The target is a cysteine hydrolase family protein from Gammaproteobacteria.

Target sequence: MNFDTTNPLLMLIDLQNAIDDPSWGVRNNPEAEDKIQALLKVWREKKRPILHIKHMSTESESKYFPGTAGNDFKQFAMPLDSEDIIEKDTNSAFIRTNLDGYLQERSISEVVIVGVITNNSVEATARMSGNLGYKTFVVSDATYTFDMKDFAGQLHTAETVHNISLANLQGEYAHILNTEEVLKRIVSGEY

Its site spans loops, strands and helices, with a small nonpolar patch bordered by several acidic side chains. The binder is an 83-residue minibinder that meets this surface with two helices and the loop between them.

Starting binder sequence: MSSEELIERLEEAYYAIYRAVYEFFRRLKRRLREFAERRGLDVYSDDSPGGRVVFEIYRRLVNLGMRIQIRLQRLYLAIREAL

Predicted starting complex, target first:
Amino acid sequence: MNFDTTNPLLMLIDLQNAIDDPSWGVRNNPEAEDKIQALLKVWREKKRPILHIKHMSTESESKYFPGTAGNDFKQFAMPLDSEDIIEKDTNSAFIRTNLDGYLQERSISEVVIVGVITNNSVEATARMSGNLGYKTFVVSDATYTFDMKDFAGQLHTAETVHNISLANLQGEYAHILNTEEVLKRIVSGEY
Amino acid sequence: MSSEELIERLEEAYYAIYRAVYEFFRRLKRRLREFAERRGLDVYSDDSPGGRVVFEIYRRLVNLGMRIQIRLQRLYLAIREAL
């Protein structure tokens, strides 16, 4: 099954040095960066639209605060000069940004989301994207999160947190695919 | 001066320049937003001719600021690698 259009946008969320801070704890999907690079390579080769979301925390103690090392893009996914960037200061890339207008101006109706963290910026952005009527895909092995305690103090592994977050999106707001499935769709639709 | 001390000074200079560039564009974006608000225009929408013009200028400021910051980061990383 191909994408409905020849112009799906790859959206990379919050891939900044802050995510490597040890204070986050134990993560899942240790190969996610390799998966993201595979997607980036194909999107760049096929000249499909790529958008980088940069988190610009307003909290001075945040690792994502502008002017700290944590705010800089991770080197593995550094934007090219031809690739656009939109800043956000909430979990949703649609809140107080021009993202909806950006997508509409370019006639983009399909969005493929990668990045961090699954249950925060990825989930918030994917949920709003689906609500706004975009055909939204989240790439399961190109997103990740961390161990988390629930409100009762019970620890949940990153894999459990990740899977439940994606389960909440699936069928209601987004389609959940892995990198291989996405690559098959983008390659088979190219003539 | 040791390599570690030189890298530390380079890093300090880089982030000082980064903050200066960030603050400069933040102030420009704020002034444009305040101008738009006084005229009842929305910088996040292109629904009207006046709103479209302000929206486009705002978008260009965001893009220019980010382009400068990325090039600064690339230069910093290249110099650091050479040290």

All structures and binding outcomes here are computed predictions, not experimental measurements. Each variant carries mutations in the binder and is compared with the reference, the best design so far.

## R19Y

In the R19Y variant, the predicted interaction with the target is preserved. On helix 1, arginine lies against target G67 and hydrogen-bonds to its backbone, and tyrosine does the same. Elsewhere, contacts are gained on helix 2 and lost on helix 1. The starting design remains the reference.

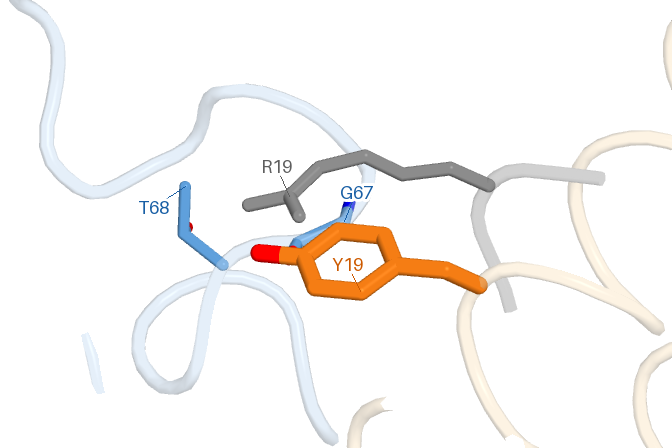
R19Y beside target G67 and T68, with the old side chain gray, the new one orange and target residues blue. In every panel, a dashed line is a polar contact in that particular model; only those that persist from model to model count as bonds in the text.

## Q73R

Q73R lowers the binder's predicted affinity. The helix 2 glutamine fits against target D72 and M78 and hydrogen-bonds to the backbone of F73. The variant cannot be placed reliably, but arginine is probably too long to reproduce this fit, despite the acid nearby.

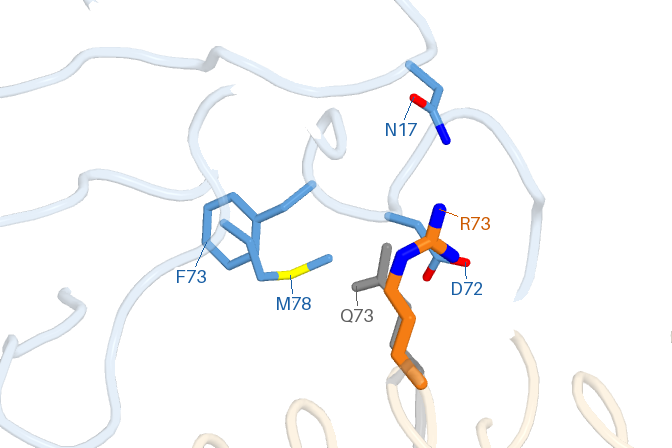
Q73R superimposed on the reference pose, with target N17, D72, F73 and M78.

## R19T

With R19T, binding is expected to stay about level with the reference. The short threonine only grazes target G67 and loses the backbone hydrogen bond, while binder R59 and N63 gain contacts. That bond appears dispensable, or is compensated. The mutation is not kept.

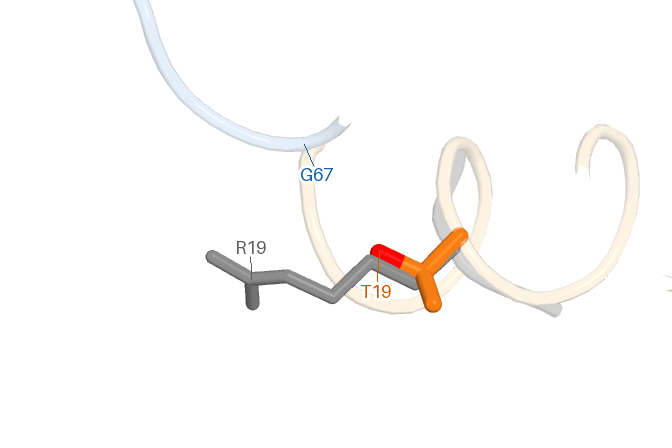
R19T beside target G67.

## I70E

Predicted binding under I70E is impaired. The helix 2 isoleucine rests on the target's nonpolar patch of F73, P79 and I85. No dependable pose emerges for the variant, plausibly because a carboxylate would shed water here without gaining a polar partner.

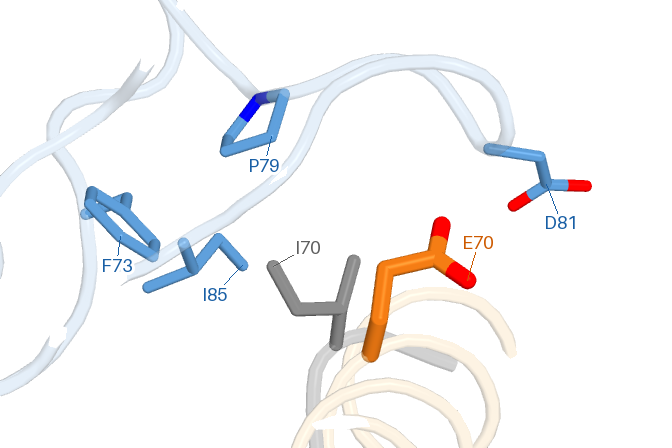
I70E superimposed on the reference pose, with target F73, P79, D81 and I85.

## Y14E

Y14E merits attention because it weakens modelled binding. The helix 1 tyrosine leans on target D72 and hydrogen-bonds to it. The variant's placement is uncertain, but glutamate would replace a hydrogen-bond donor with a charge likely to repel the aspartate.

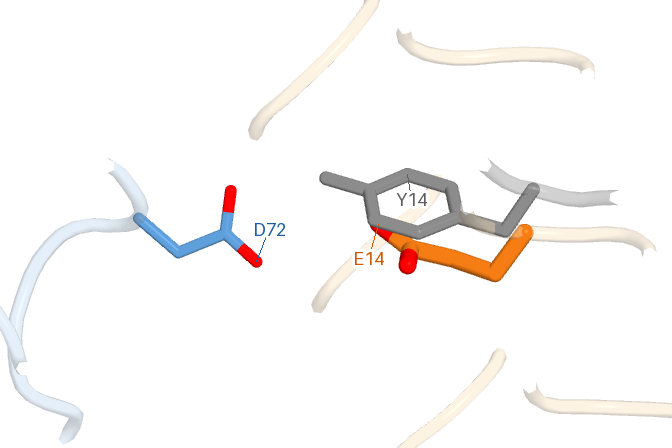
Y14E beside target D72.

## N63R

In the N63R variant, the computed interaction is weakened. The helix 2 asparagine only brushes target I85, so lost contacts hardly explain the result, and the variant has no trustworthy pose. There may be too little room for arginine.

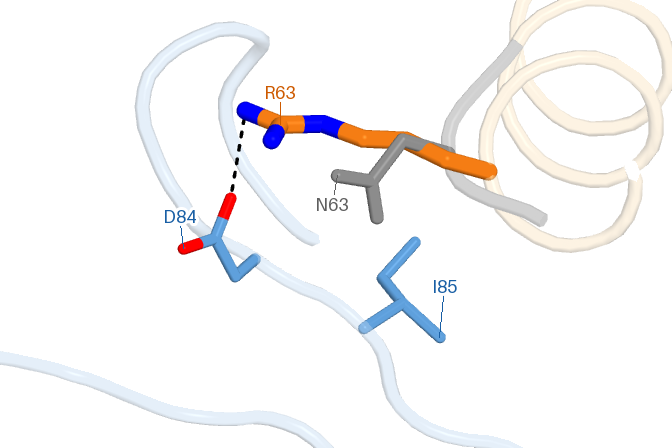
N63R beside target D84 and I85.

## Y22W

Y22W raises predicted affinity, and the variant becomes the reference. On helix 1, tyrosine contacts target M56 and P66, whereas tryptophan contacts only P66. The broader ring may cover the proline better, although the contacts alone do not explain the gain.

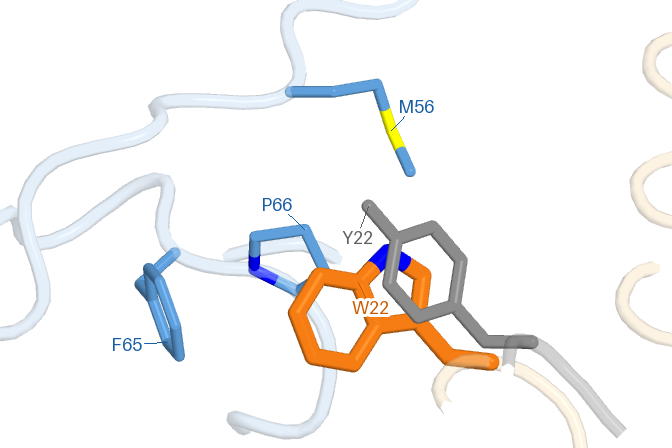
Y22W with target M56, F65 and P66.

## R19F/K29E/V62A

With R19F/K29E/V62A, binding is expected to fall far below the reference. Before mutation, binder R19 touches target G67, while K29 on helix 1 forms a salt bridge with target E87 and V62 on helix 2 lies against that same glutamate. The variant yields no reliable pose. Given the earlier tolerance at position 19, charge reversal and lost packing around E87 are the likelier causes, but no mutation is tested alone.

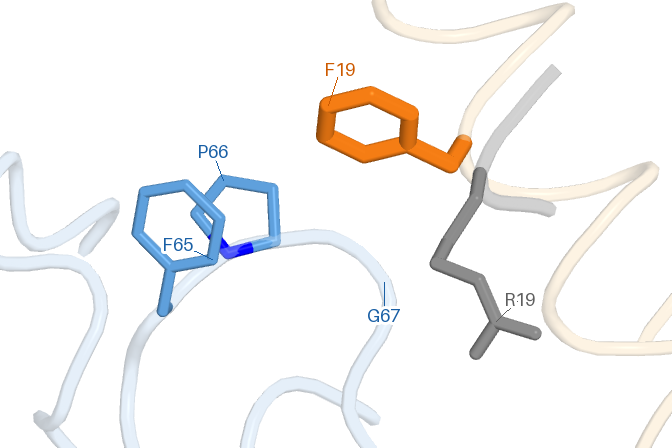
R19F, one of the three mutations, with target F65, P66 and G67.

## R67E

Predicted binding under R67E is severely impaired. The helix 2 arginine forms a salt bridge with target D84. Although the variant's geometry is unresolved, glutamate would remove that pairing and probably be repelled by the target's acidic stretch of D81, E83 and D84.

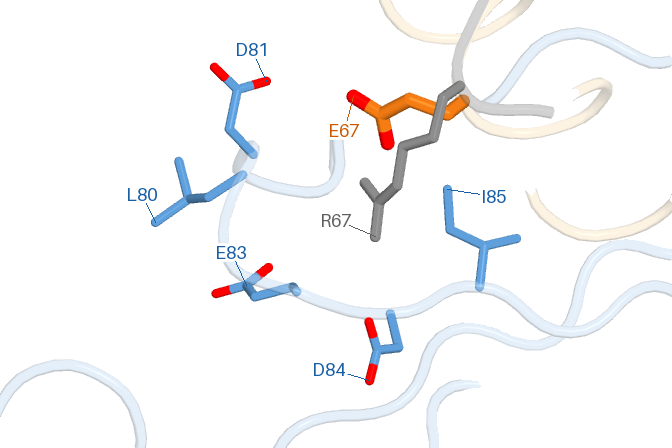
R67E superimposed on the reference pose, with target D81, E83 and D84.

## Y15W

Y15W merits attention because it greatly weakens modelled binding. The helix 1 tyrosine sits against target T68 and A69 and hydrogen-bonds to D72. The variant cannot be positioned with confidence. Since R19Y loses the same hydrogen bond without a net penalty, the bulk of tryptophan seems a likelier cause than the missing hydroxyl.

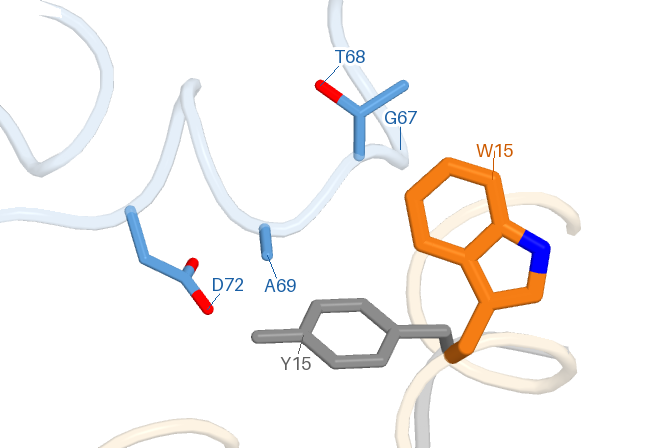
Y15W superimposed on the reference pose, with target G67, T68, A69 and D72.

## R74W

In the R74W variant, the predicted interaction is much weaker. The helix 2 arginine donates a hydrogen bond to the backbone of target P79 and pairs with D81. No reliable arrangement is found for tryptophan, whose rigid, uncharged ring presumably cannot replace this polar grip.

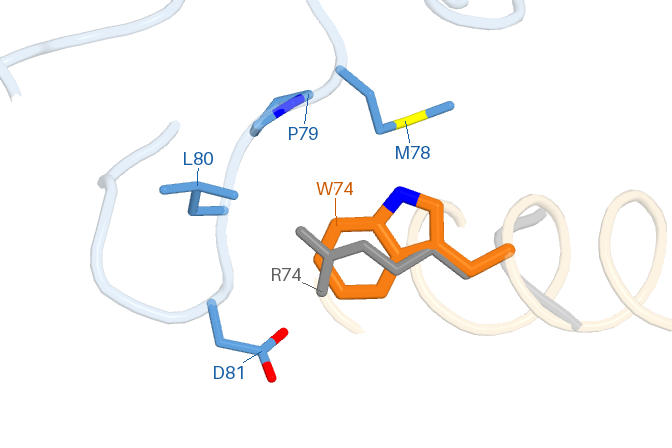
R74W superimposed on the reference pose, with target M78, P79, L80 and D81.

## M66Q

M66Q raises predicted affinity by a large margin. The helix 2 methionine lies among target K54, M56, I85 and E87. Glutamine gives up M56 but stays against K54 and I85, and it hydrogen-bonds to both K54 and E87. An amide can accept from lysine and donate to glutamate, which probably suits this charged pair better than a thioether does.

Elsewhere, binder N63 bonds to the backbone of target I85, binder Q69 replaces Y15 as a hydrogen-bond partner of target D72, and binder R74 meets target M78. The reference now carries Y22W/M66Q.

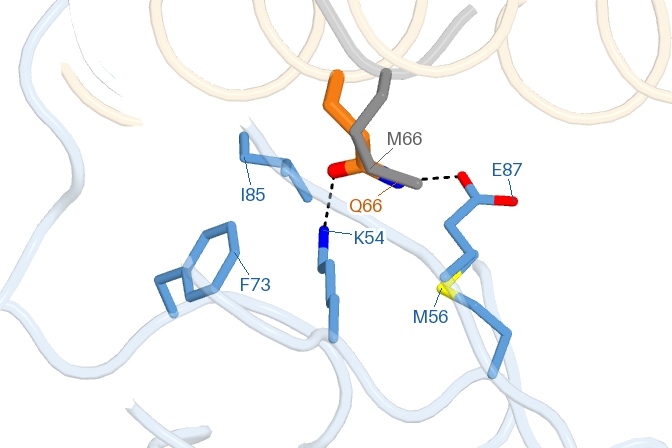
M66Q with target K54, M56, F73, I85 and E87.

## V43I

With V43I, binding is expected to decrease relative to the reference. This loop residue hydrogen-bonds to target N98 through its backbone, both before and after mutation. Binder F55, however, loses contact with target G101, suggesting that the extra methyl group disturbs nearby packing.

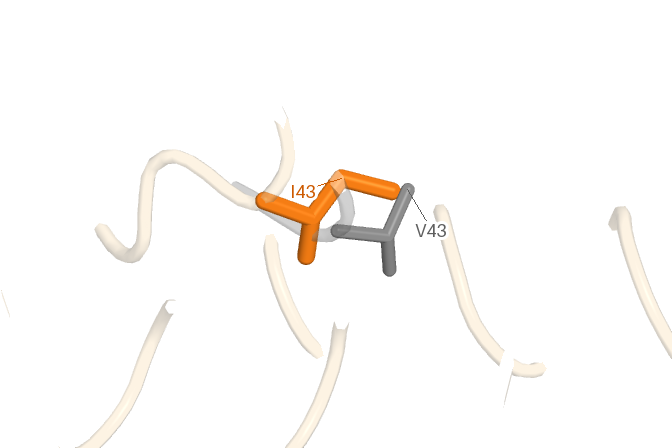
V43I, with no target residue close enough to be drawn.

## W22Y/R59F/L77Y

Predicted binding under W22Y/R59F/L77Y is improved. On helix 2, R59 holds a positive charge near target R106, whereas phenylalanine removes that charge and settles against target D84, N98 and Y102. Further along, Y77 keeps leucine's contact with target Q75 and adds a hydrogen bond to N17. The restored Y22 again touches target M56 as well as P66.

Binder N63 also gains packing with target I85, while binder Y18 loses target P66 and binder Q69 loses its bond to target D72. The changes at 59 and 77 are both plausible contributors, but their shares cannot be separated. This variant becomes the reference.

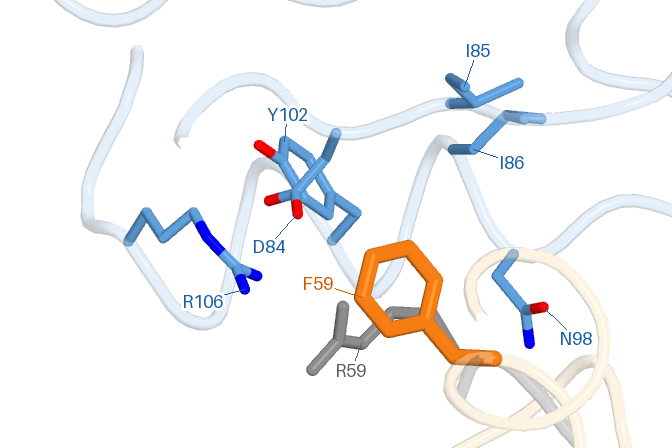
R59F, one of the three mutations, with target D84, N98, Y102 and R106.

## D46L

D46L merits attention because it leaves modelled binding essentially unchanged. The loop aspartate sits near the like charge of target E105. Leucine contacts target G101 and E105, and binder Y18 regains target P66. These seemingly favorable contacts do not explain the lack of gain, and the mutation is not kept.

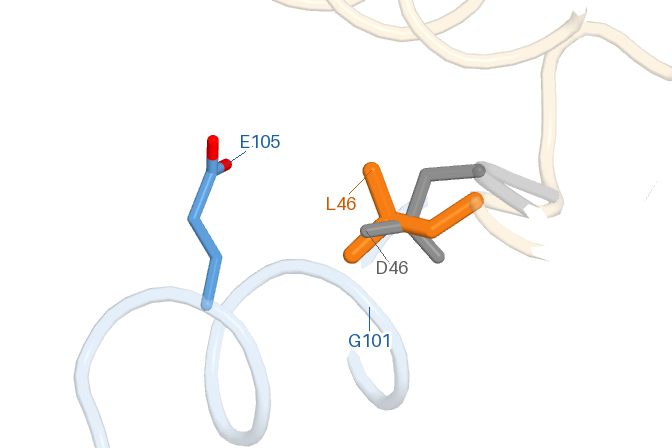
D46L beside target G101 and E105.

## The final design

The best design overall is the W22Y/R59F/L77Y variant, which differs from the start by R59F/M66Q/L77Y. It is predicted to bind far better than the starting design, with a confidently modelled interface.

Final binder sequence: MSSEELIERLEEAYYAIYRAVYEFFRRLKRRLREFAERRGLDVYSDDSPGGRVVFEIYFRLVNLGQRIQIRLQRLYYAIREAL

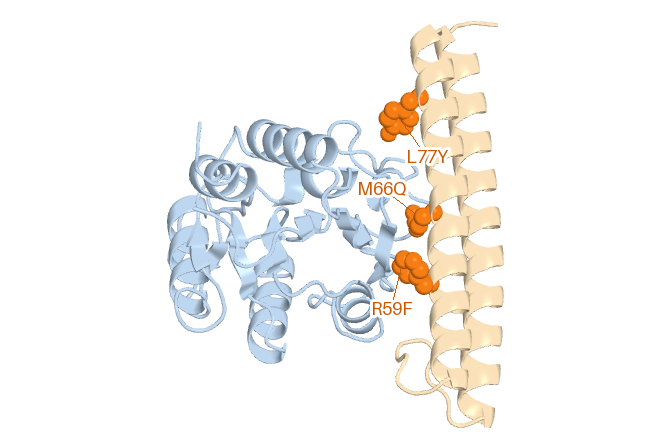
The final complex, with the target pale blue, the binder pale orange and side chains that differ from the start as orange spheres.

## What the target wants from a binder

Along helix 2, the predictions favor glutamine at 66 to bridge target K54 and E87, a nonpolar residue at 70 over target F73 and P79, and glutamine at 73 to reach the target backbone. Arginines at 67 and 74 suit the acidic loop around target D81, although in the final model they bond to its backbone instead of forming salt bridges. Phenylalanine at 59 and tyrosine at 77 are supported only as part of a combined change.

On helix 1, the predictions favor tyrosines at 14 and 15 and an aromatic ring at 22 against target P66. Lysine at 29 complements target E87, though it is never varied alone. Position 19 and loop position 46 tolerate the single mutations tried.

The changes to avoid, on these predictions, are acids at 14, 67 or 70, tryptophan at 15 or 74, arginine at 63 or 73, and isoleucine at 43. Positive charge alone does not appear to satisfy this acidic site, where side-chain size and hydrogen bonding also need to fit.